# Edits to a minibinder against protease inhibitor Inh

The target is protease inhibitor Inh from Geothermobacter hydrogeniphilus.

Target sequence: MRRPNHERGVARLLILLLLCATTVRAEEIPLGLTDLPRLAGQWQGDLTSCDQQDCVRWETGLRLNLEPGPPPTGRWHSESYRADWQSEMRFSGGKLLLRYRDLEIPFTLHRADDGHLRLEGSYRGHWLWFPRVNHIRLDKLPAGKNAP

Starting binder sequence: SEKLKELLEGLPIFLAFMVPNERAKRVVDKIRDLVEKNPEKEKEIAIKEVRKFFDELKGEGPETWRFGGRKISEEELKQIQKDVVEYFEEELS

Computed backbone of the complex, before any changes:
């Protein structure tokens, strides 16, 4: 019985080479499923839209509630759009993947200067002939705060 | 409609490069509220309110005309208005 081992070795080597090319930034906290307890809770923030030269802070009432599950779920509320939606929480490449409306956005976790946790994500937007980068920043609210 | 909802997601962000956020929000909120009352006239309402916004800008004079940090000419303002109106016409047709 012959084993086809050469092709599997090349694929595993390529995967290892891809992993070795990935660098972890000092200010970014890598994320995985074991981080659900740390992520769980209420987050609040904004969306800032930038072109090459200028930024406007558009959304100031963006809220996200992360529930550890099962299944792990993010529940969004936008005051600016008067809308609610939800997204499965997925993890890939050390990042938290969430759907913001119809777009899946990778979020990275950071610690702000005062020690609170912050999620940051970005995506390219396009409206008319106007390309822009939209940045979402969410700050974790203290535990035990409830909004009626 | 779904197409109007998509247009109104981007419109206020686009307008916020030209006017303060609250002014951009008022345009979108007015379109949304008027369409809620008359859904069958959504295209007419949206285009009328967009034209009204740009007409108001034209009347305020050239010191108020900008896109981001850059001042724009009357010709550029007219072109932006034309492009936005045509975008609504095309998407809501």
């Amino acid at each position: 019985m012959r084993r086809p081992n050469h092709e599997r070795g090349v694929a595993r080597l390529l995967i290892l080479l891809l992993l070795c090319a990935t660098t972890v930034r000092a200010e970014e906290i890598p994320l995985g499923l074991t981080d659900l307890p740390r992520l769980a809770g209420q987050w609040q923030g904004d969306l800032t839209s930038c072109d090459q030269q200028d930024c406007v802070r558009w959304e100031t009432g963006l809220r996200l509630n992360l529930e550890p599950g099962p299944p792990p779920t993010g529940r969004w509320h936008s005051e600016s759009y008067r809308a609610d939606w939800q997204s499965e929480m997925r993890f890939s490449g050390g990042k938290l993947l969430l759907r913001y409306r119809d777009l899946e956005i990778p979020f990275t976790l950071h610690r702000a200067d005062d020690g609170h946790l912050r999620l940051e994500g970005s995506y390219r937007g396009h409206w008319l002939w106007f390309p822009r980068v939209n940045h979402i920043r969410l700050d974790k609210l203290p535990a035990g705060k409830n909004a009626p | 409609s779904e197409k109007l909802k998509e247009l109104l997601e981007g419109l206020p962000i686009f307008l916020a490069f030209m006017v303060p956020n609250e002014r951009a929000k008022r345009v979108v909120d007015k379109i949304r509220d008027l369409v809620e009352k008359n859904p069958e006239k959504e295209k007419e309402i949206a285009i009328k309110e967009v034209r009204k916004f740009f007409d108001e800008l034209k009347g305020e004079g050239p010191e108020t005309w900008r896109f981001g940090g850059r001042k724009i000419s009357e010709e550029e303002l007219k072109q932006i208005q034309k492009d936005v109106v045509e975008y609504f016409e095309e998407e809501l047709s």

All structures and binding outcomes described here are computed predictions, and none has been measured.

Round 1. The starting design receives Pro12Leu, Leu34Glu and Asp83Glu, and computed binding goes up sharply. In binder helix 1, Leu12 keeps the proline's contact with target Trp58 and also reaches Ser80; leucine may both fill more space and suit the helix better. Binder position 34, in helix 2, has no lasting target contact with either side chain. In helix 4, Glu83 retains the hydrogen bond to target Trp129 but gives up packing against Leu128 and Trp129. Elsewhere, binder Ile13 meets target Phe130 and binder Asp29 pairs with target Arg82, while binder Glu9 and Asn21 lose hydrogen bonds. No edit can be credited alone, and all three enter the working design.

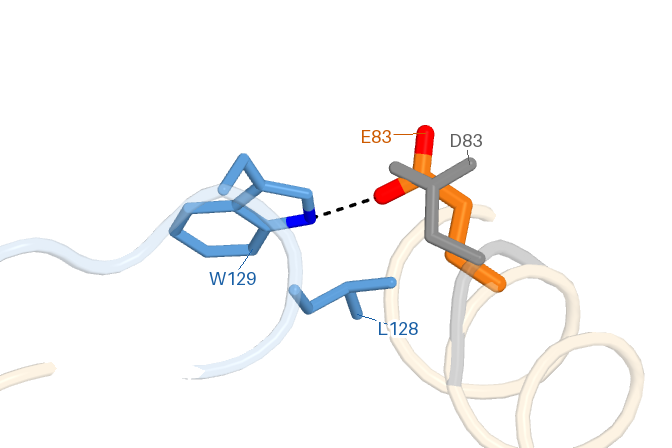
Binder edit Asp83Glu is shown with the old side chain in gray, the new one in orange, and target Leu128 and Trp129 in blue. Throughout, dashed lines are the polar contacts of just the one model drawn; the text goes by what most predictions agree on, which may be fewer bonds.

Round 2. Glu9Tyr, Leu11Asp and Asp29Trp together are computed to be strongly unfavorable. In the working design, Glu9 and Asp29 form salt bridges with target Arg101 and Arg82, respectively, and binder Leu11 rests against target Trp127. The variant cannot be placed reliably, so its contacts are unknown. Removing these charge pairs while putting a carboxylate beside an aromatic ring is a plausible cause. The edits are dropped.

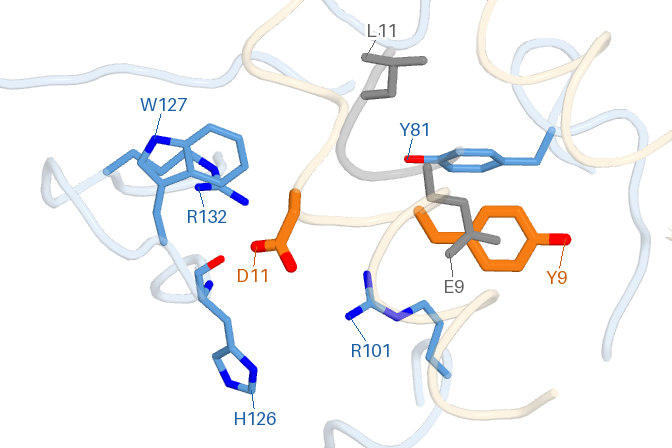
Binder edits Glu9Tyr and Leu11Asp appear with target Tyr81, Arg101, His126, Trp127 and Arg132.

Round 3. With Ile13Tyr, Ala16Phe and Tyr87Phe, computed binding goes down steeply. In helix 1 of the working design, Ile13 sits against target Trp58, Phe130 and Arg132, and binder Ala16 grazes target Val56 and Trp58. Binder Tyr87, in helix 4, lies on target Trp127 and Leu128. No dependable arrangement emerges for the variant, though the new rings on helix 1 may crowd the surface around target Trp58. The working design stays as it is.

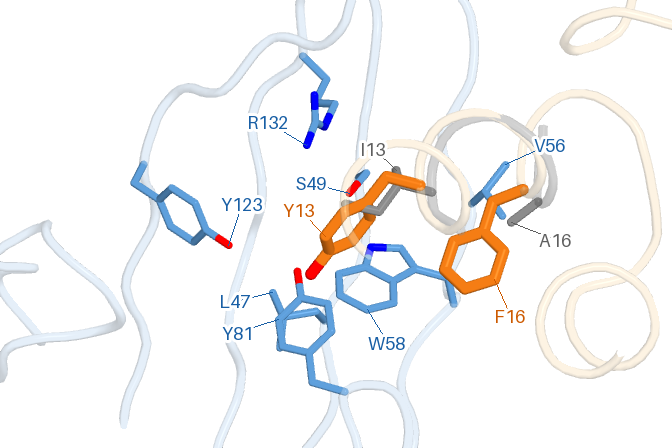
Binder edits Ile13Tyr and Ala16Phe are overlaid on the earlier pose, near target Val56, Trp58, Tyr81 and Arg132.

Round 4. The helix 1 edits Gly10Glu, Phe14Ile and Phe17Tyr are computed to be highly unfavorable. Binder Glu10 gains packing with target Trp127 and a salt bridge to Arg132, while binder Ile14 keeps the phenylalanine's partners, target Trp127, Trp129 and Phe130. Binder Tyr17 adds hydrogen bonds to target Asp51 and the Asp54 backbone. However, binder Leu7 loses its backbone hydrogen bond to target Trp127, and binder Leu11 and Leu12 part from target Trp127 and Ser80, respectively. The new polar contacts may not repay these losses and the cost of shedding water. None of the edits is kept.

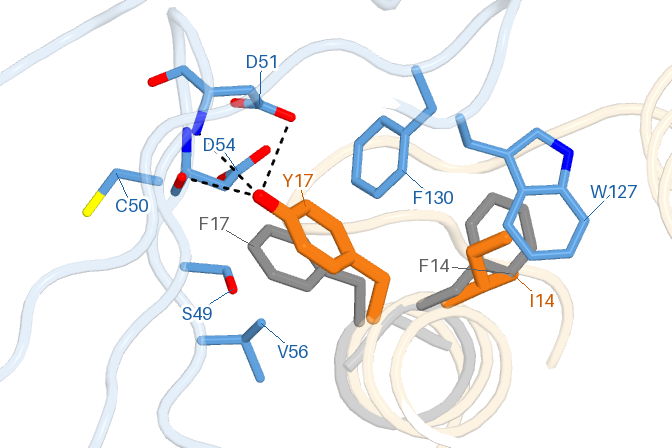
Binder edits Phe17Tyr and Phe14Ile are shown near target Asp51, Asp54, Trp127 and Phe130, with the old binder overlaid on the new pose.

Round 5. Glu9Asn, Leu12Met and Ile80Leu send computed binding far down. Neutral asparagine cannot reproduce binder Glu9's salt bridge with target Arg101, and flexible methionine may fit target Trp58 and Ser80 less well than leucine. Binder Ile80, in helix 4, only brushes target Trp129 beforehand. These explanations are tentative because the variant's placement is uncertain. The working design is unchanged.

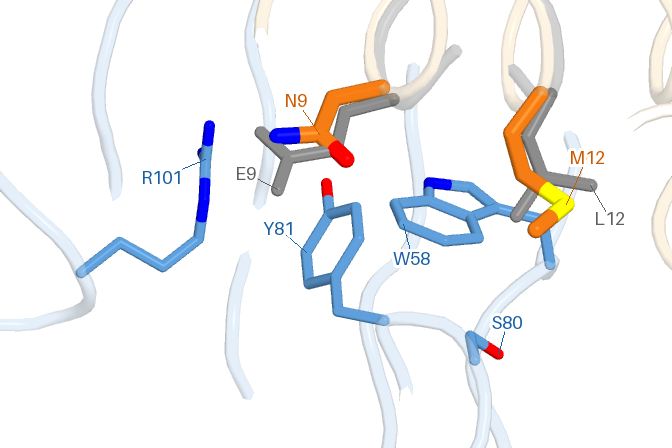
Binder edits Leu12Met and Glu9Asn appear beside target Trp58, Ser80, Tyr81 and Arg101.

Round 6. Combining Glu9Leu, Ile13Phe and Phe88Tyr is computed to be very unfavorable. The binder again loses the acid that pairs with target Arg101, and again carries a ring where Ile13 meets target Trp58, Phe130 and Arg132. Binder Phe88, which contacts target Trp127 from helix 4, gains a hydroxyl. Crowding at position 13 would agree with round 3, but there is no trustworthy model of the complex to confirm it. The edits are discarded.

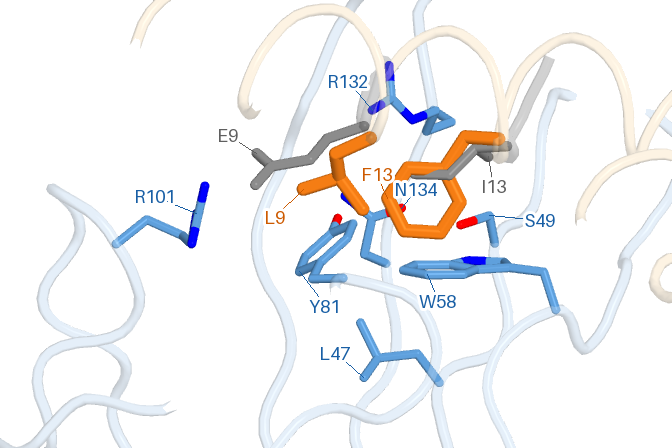
Binder edits Ile13Phe and Glu9Leu are superimposed on the earlier pose, with target Trp58, Tyr81, Arg101 and Arg132.

Round 7. After Gly10Asn, Ile13Val and Asn21Leu, computed binding goes down by a wide margin. Binder Asn10 settles against target Trp127, but the shorter Val13 no longer reaches target Phe130. In helix 2, Leu21 still touches target Trp58 but cannot make the asparagine's hydrogen bond to its backbone. Binder Leu7 and Leu11 lose their contacts with target Trp127, as in round 4, suggesting that a side chain at position 10 gets in their way. The working design is retained.

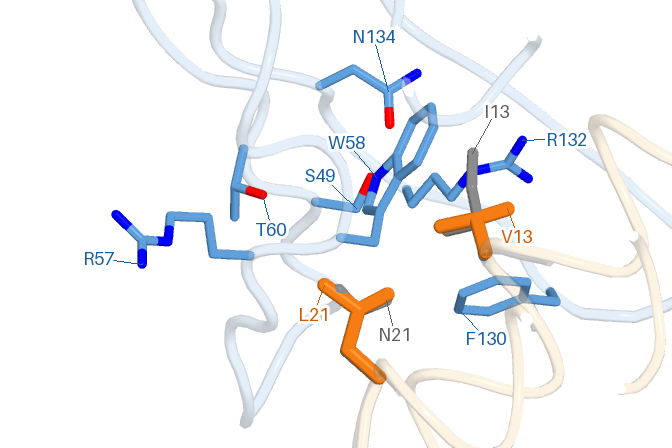
Binder edits Ile13Val and Asn21Leu are drawn with target Arg57, Trp58, Thr60, Phe130 and Arg132.

Round 8. Leu11Tyr, Leu12Ala and Lys25Asn are computed to be strongly unfavorable as a set. Binder Tyr11 still meets target Trp127, whereas binder Ala12 keeps target Trp58 but loses Ser80. Position 25 in helix 2 exchanges a glancing approach to target Glu79 and Ser80 for contact with Trp58. Binder Ile13 also separates from target Phe130, and binder Asp29 and Arg32 from target Arg82. The small alanine may let the helices shift, although its effect is not isolated. Nothing is carried forward.

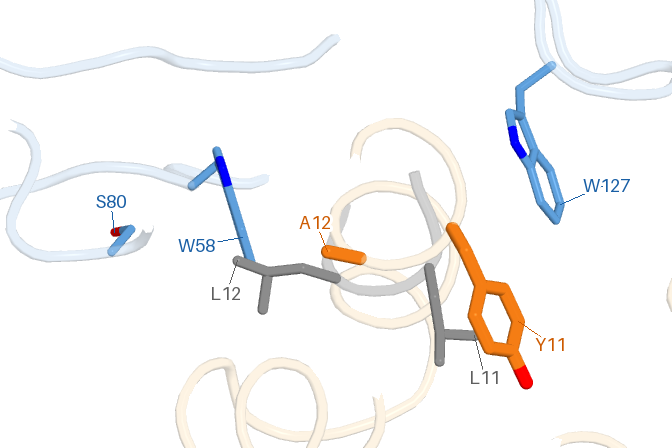
Binder edits Leu12Ala and Leu11Tyr are shown with target Trp58, Ser80 and Trp127.

Round 9. With Leu7Val, Lys25Glu and Phe67Arg, computed binding goes down sharply. In the working design, the Leu7 backbone hydrogen-bonds to target Trp127, binder Lys25 lies near target Glu79, and binder loop residue Phe67 leans on target Phe130. How the variant sits is unresolved. An acid near target Glu79 could be repelled, and arginine may be a poor substitute for aromatic packing. The working design stands.

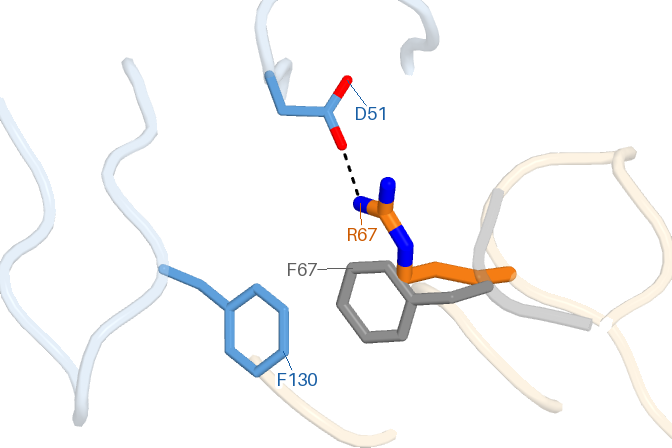
Binder edit Phe67Arg appears with target Asp51 and Phe130.

Round 10. Phe17Tyr, Asp33Glu and Arg70Lys are computed to be highly unfavorable. Beforehand, binder Phe17 nestles among target Ser49, Asp51, Asp54, Val56 and Phe130, and binder Asp33 pairs with target Arg82. Binder loop residue Arg70 forms salt bridges with target Asp51 and Asp54 and hydrogen-bonds to Gln53. The variant has no reliable placement, but since the edits preserve charge, side-chain shape or hydrogen-bond geometry probably matters. All are dropped.

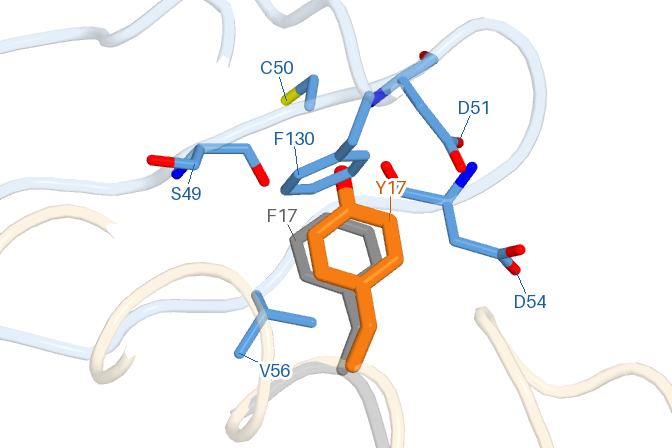
Binder edit Phe17Tyr is overlaid on the earlier pose, among target Ser49, Cys50, Asp51, Asp54, Val56 and Phe130.

Round 11. The edits are Glu9Arg, Phe17Gln and Asp29Leu, and computed binding goes down greatly. Binder position 9 now has the same charge as its former partner, target Arg101. Position 17 loses the ring that lies against target Val56 and Phe130, and position 29 can no longer form a salt bridge with target Arg82. Any of these could contribute, and the modelled complex is too uncertain to say more. The working design is unchanged.

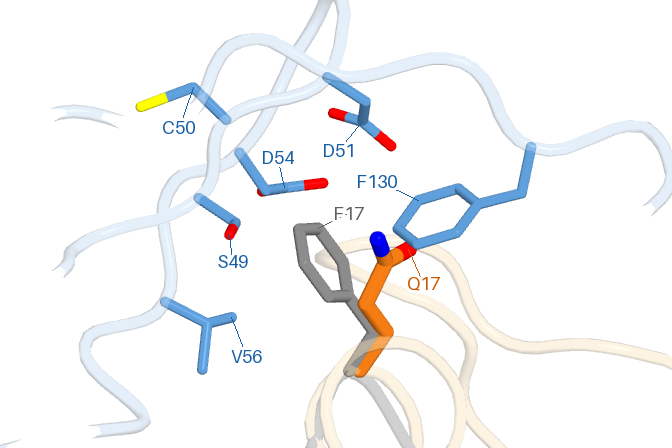
Binder edit Phe17Gln is superimposed on the earlier pose, beside target Ser49, Asp51, Asp54, Val56 and Phe130.

Round 12. Together, Arg32Tyr, Glu36Gln and Phe88Trp are computed to be very unfavorable. In helix 2 of the working design, Arg32 hydrogen-bonds to the target Ser80 backbone and lies along Tyr81 and Arg82, while binder Glu36 only skims target Arg82. Tryptophan may be too bulky where binder Phe88 meets target Trp127, but the variant's contacts cannot be established and the cause remains open. The edits are set aside.

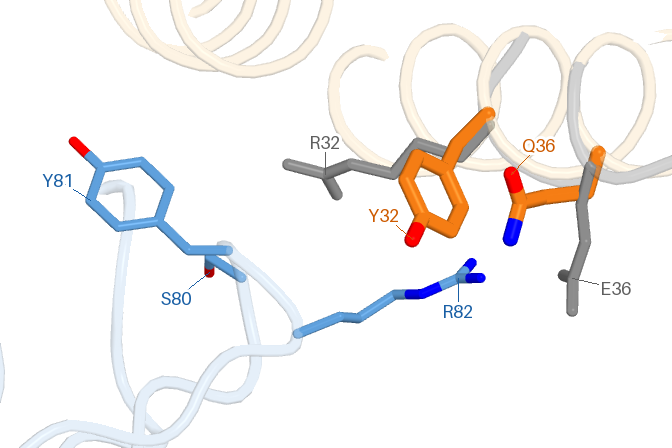
Binder edits Arg32Tyr and Glu36Gln are overlaid on the earlier pose, with target Ser80, Tyr81 and Arg82.

Round 13. Leu7Val, Arg70Glu and Glu83Asp take computed binding steeply down. Reversing the charge at binder position 70 probably turns attraction to target Asp51 and Asp54 into repulsion, though no credible bound arrangement is available. Valine, a weaker helix former, could disturb the backbone bond from binder position 7 to target Trp127. Binder Asp83 restores the starting residue beside target Trp129. The working design is retained.

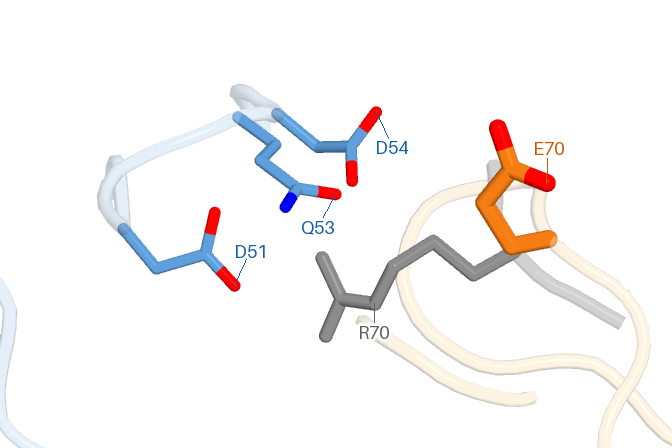
Binder edit Arg70Glu is laid over the earlier pose, near target Asp51, Gln53 and Asp54.

Round 14. Glu9Ser, Phe17Leu and Arg32Asp are computed to be strongly unfavorable. Serine removes the binder charge facing target Arg101, and leucine replaces the flat ring against target Val56 and Phe130. Binder Asp32 would end a like-charge approach to target Arg82, but may be too short to preserve the arginine's packing with target Tyr81. With the variant's position in doubt, these remain inferences. None of the edits is adopted.

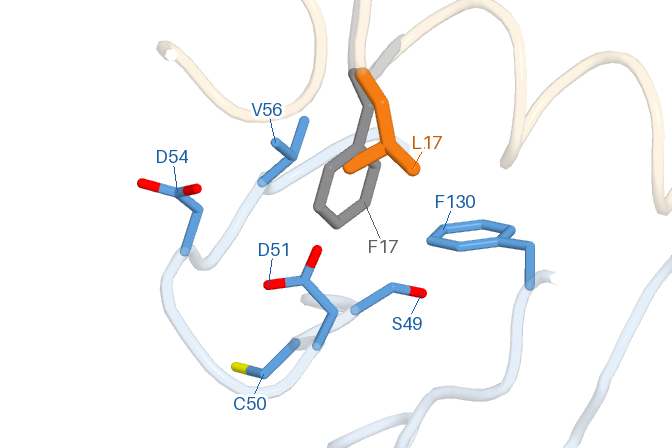
Binder edit Phe17Leu is overlaid on the earlier pose, with target Ser49, Asp51, Asp54, Val56 and Phe130.

Round 15. With Pro20Gly, Asn21Arg and Arg32Leu, computed binding goes up. Binder loop position 20 makes no persistent target contact before or after. Binder Arg21 stays against target Trp58 and hydrogen-bonds to Thr60 in place of the Trp58 backbone. Binder Leu32 gives up the bond to target Ser80 but keeps the packing with Tyr81 and Arg82, plausibly relieving repulsion between positive charges. Elsewhere, binder Glu2 pairs with target Arg101 and binder Lys5 engages target Tyr81 and the Arg82 backbone, while binder Leu7 loses its bond to target Trp127. The edits' contributions cannot be separated, and all three join the working design.

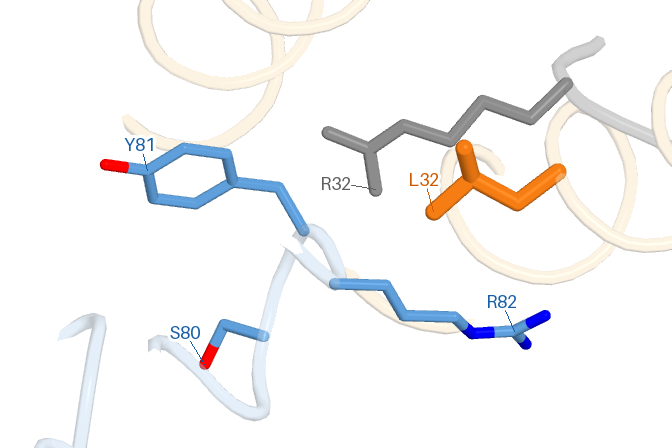
Binder edit Arg32Leu is shown beside target Ser80, Tyr81 and Arg82.

The best design overall carries Pro12Leu, Pro20Gly, Asn21Arg, Arg32Leu, Leu34Glu and Asp83Glu. Its computed binding is far above that of the starting design, and its interface is predicted with confidence.

Final binder sequence: SEKLKELLEGLLIFLAFMVGRERAKRVVDKILDEVEKNPEKEKEIAIKEVRKFFDELKGEGPETWRFGGRKISEEELKQIQKEVVEYFEEELS

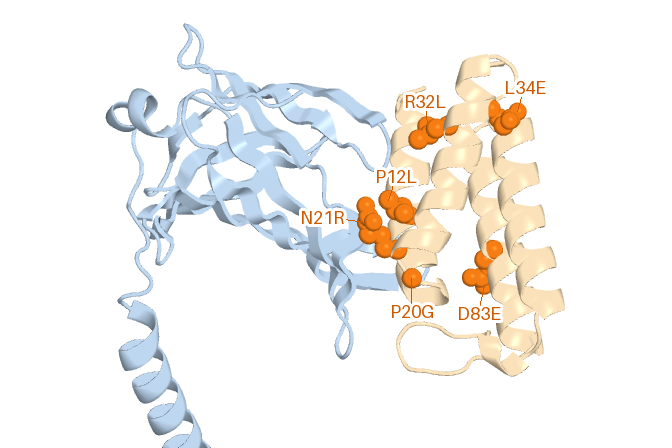
The whole final complex is shown with the target in pale blue, the binder in pale orange, and side chains that differ from the start as orange spheres.

The predictions favor a binder that covers the target's aromatic residues with closely fitted, largely nonpolar side chains. Binder Leu12 and Ile13 meet target Trp58, and binder Ile13, Phe14, Phe17 and Phe67 gather around target Phe130. Binder Leu11, Phe14, Val84, Tyr87 and Phe88 cover target Trp127, with binder Ile80 and Glu83 against target Trp129.

Around this core, the favored pattern has acids at binder positions 29 and 33 facing target Arg82, with neutral leucine at 32. Binder Glu2 and Lys25 pair with target Arg101 and Glu79, respectively. Binder Glu9 hydrogen-bonds to target Tyr81 and Tyr100 in the final model, and the long binder Arg21 spans target Trp58 and Thr60.

Because edits always come in groups, preferences at single positions are inferred. The predictions disfavor designs that replace binder Glu9, Asp29 or Phe17, add a side chain at Gly10, enlarge or shrink Ile13, or put an acid opposite target Asp51 and Asp54. They favor preserving the fit around the target's aromatic rings over adding polar contacts at its expense.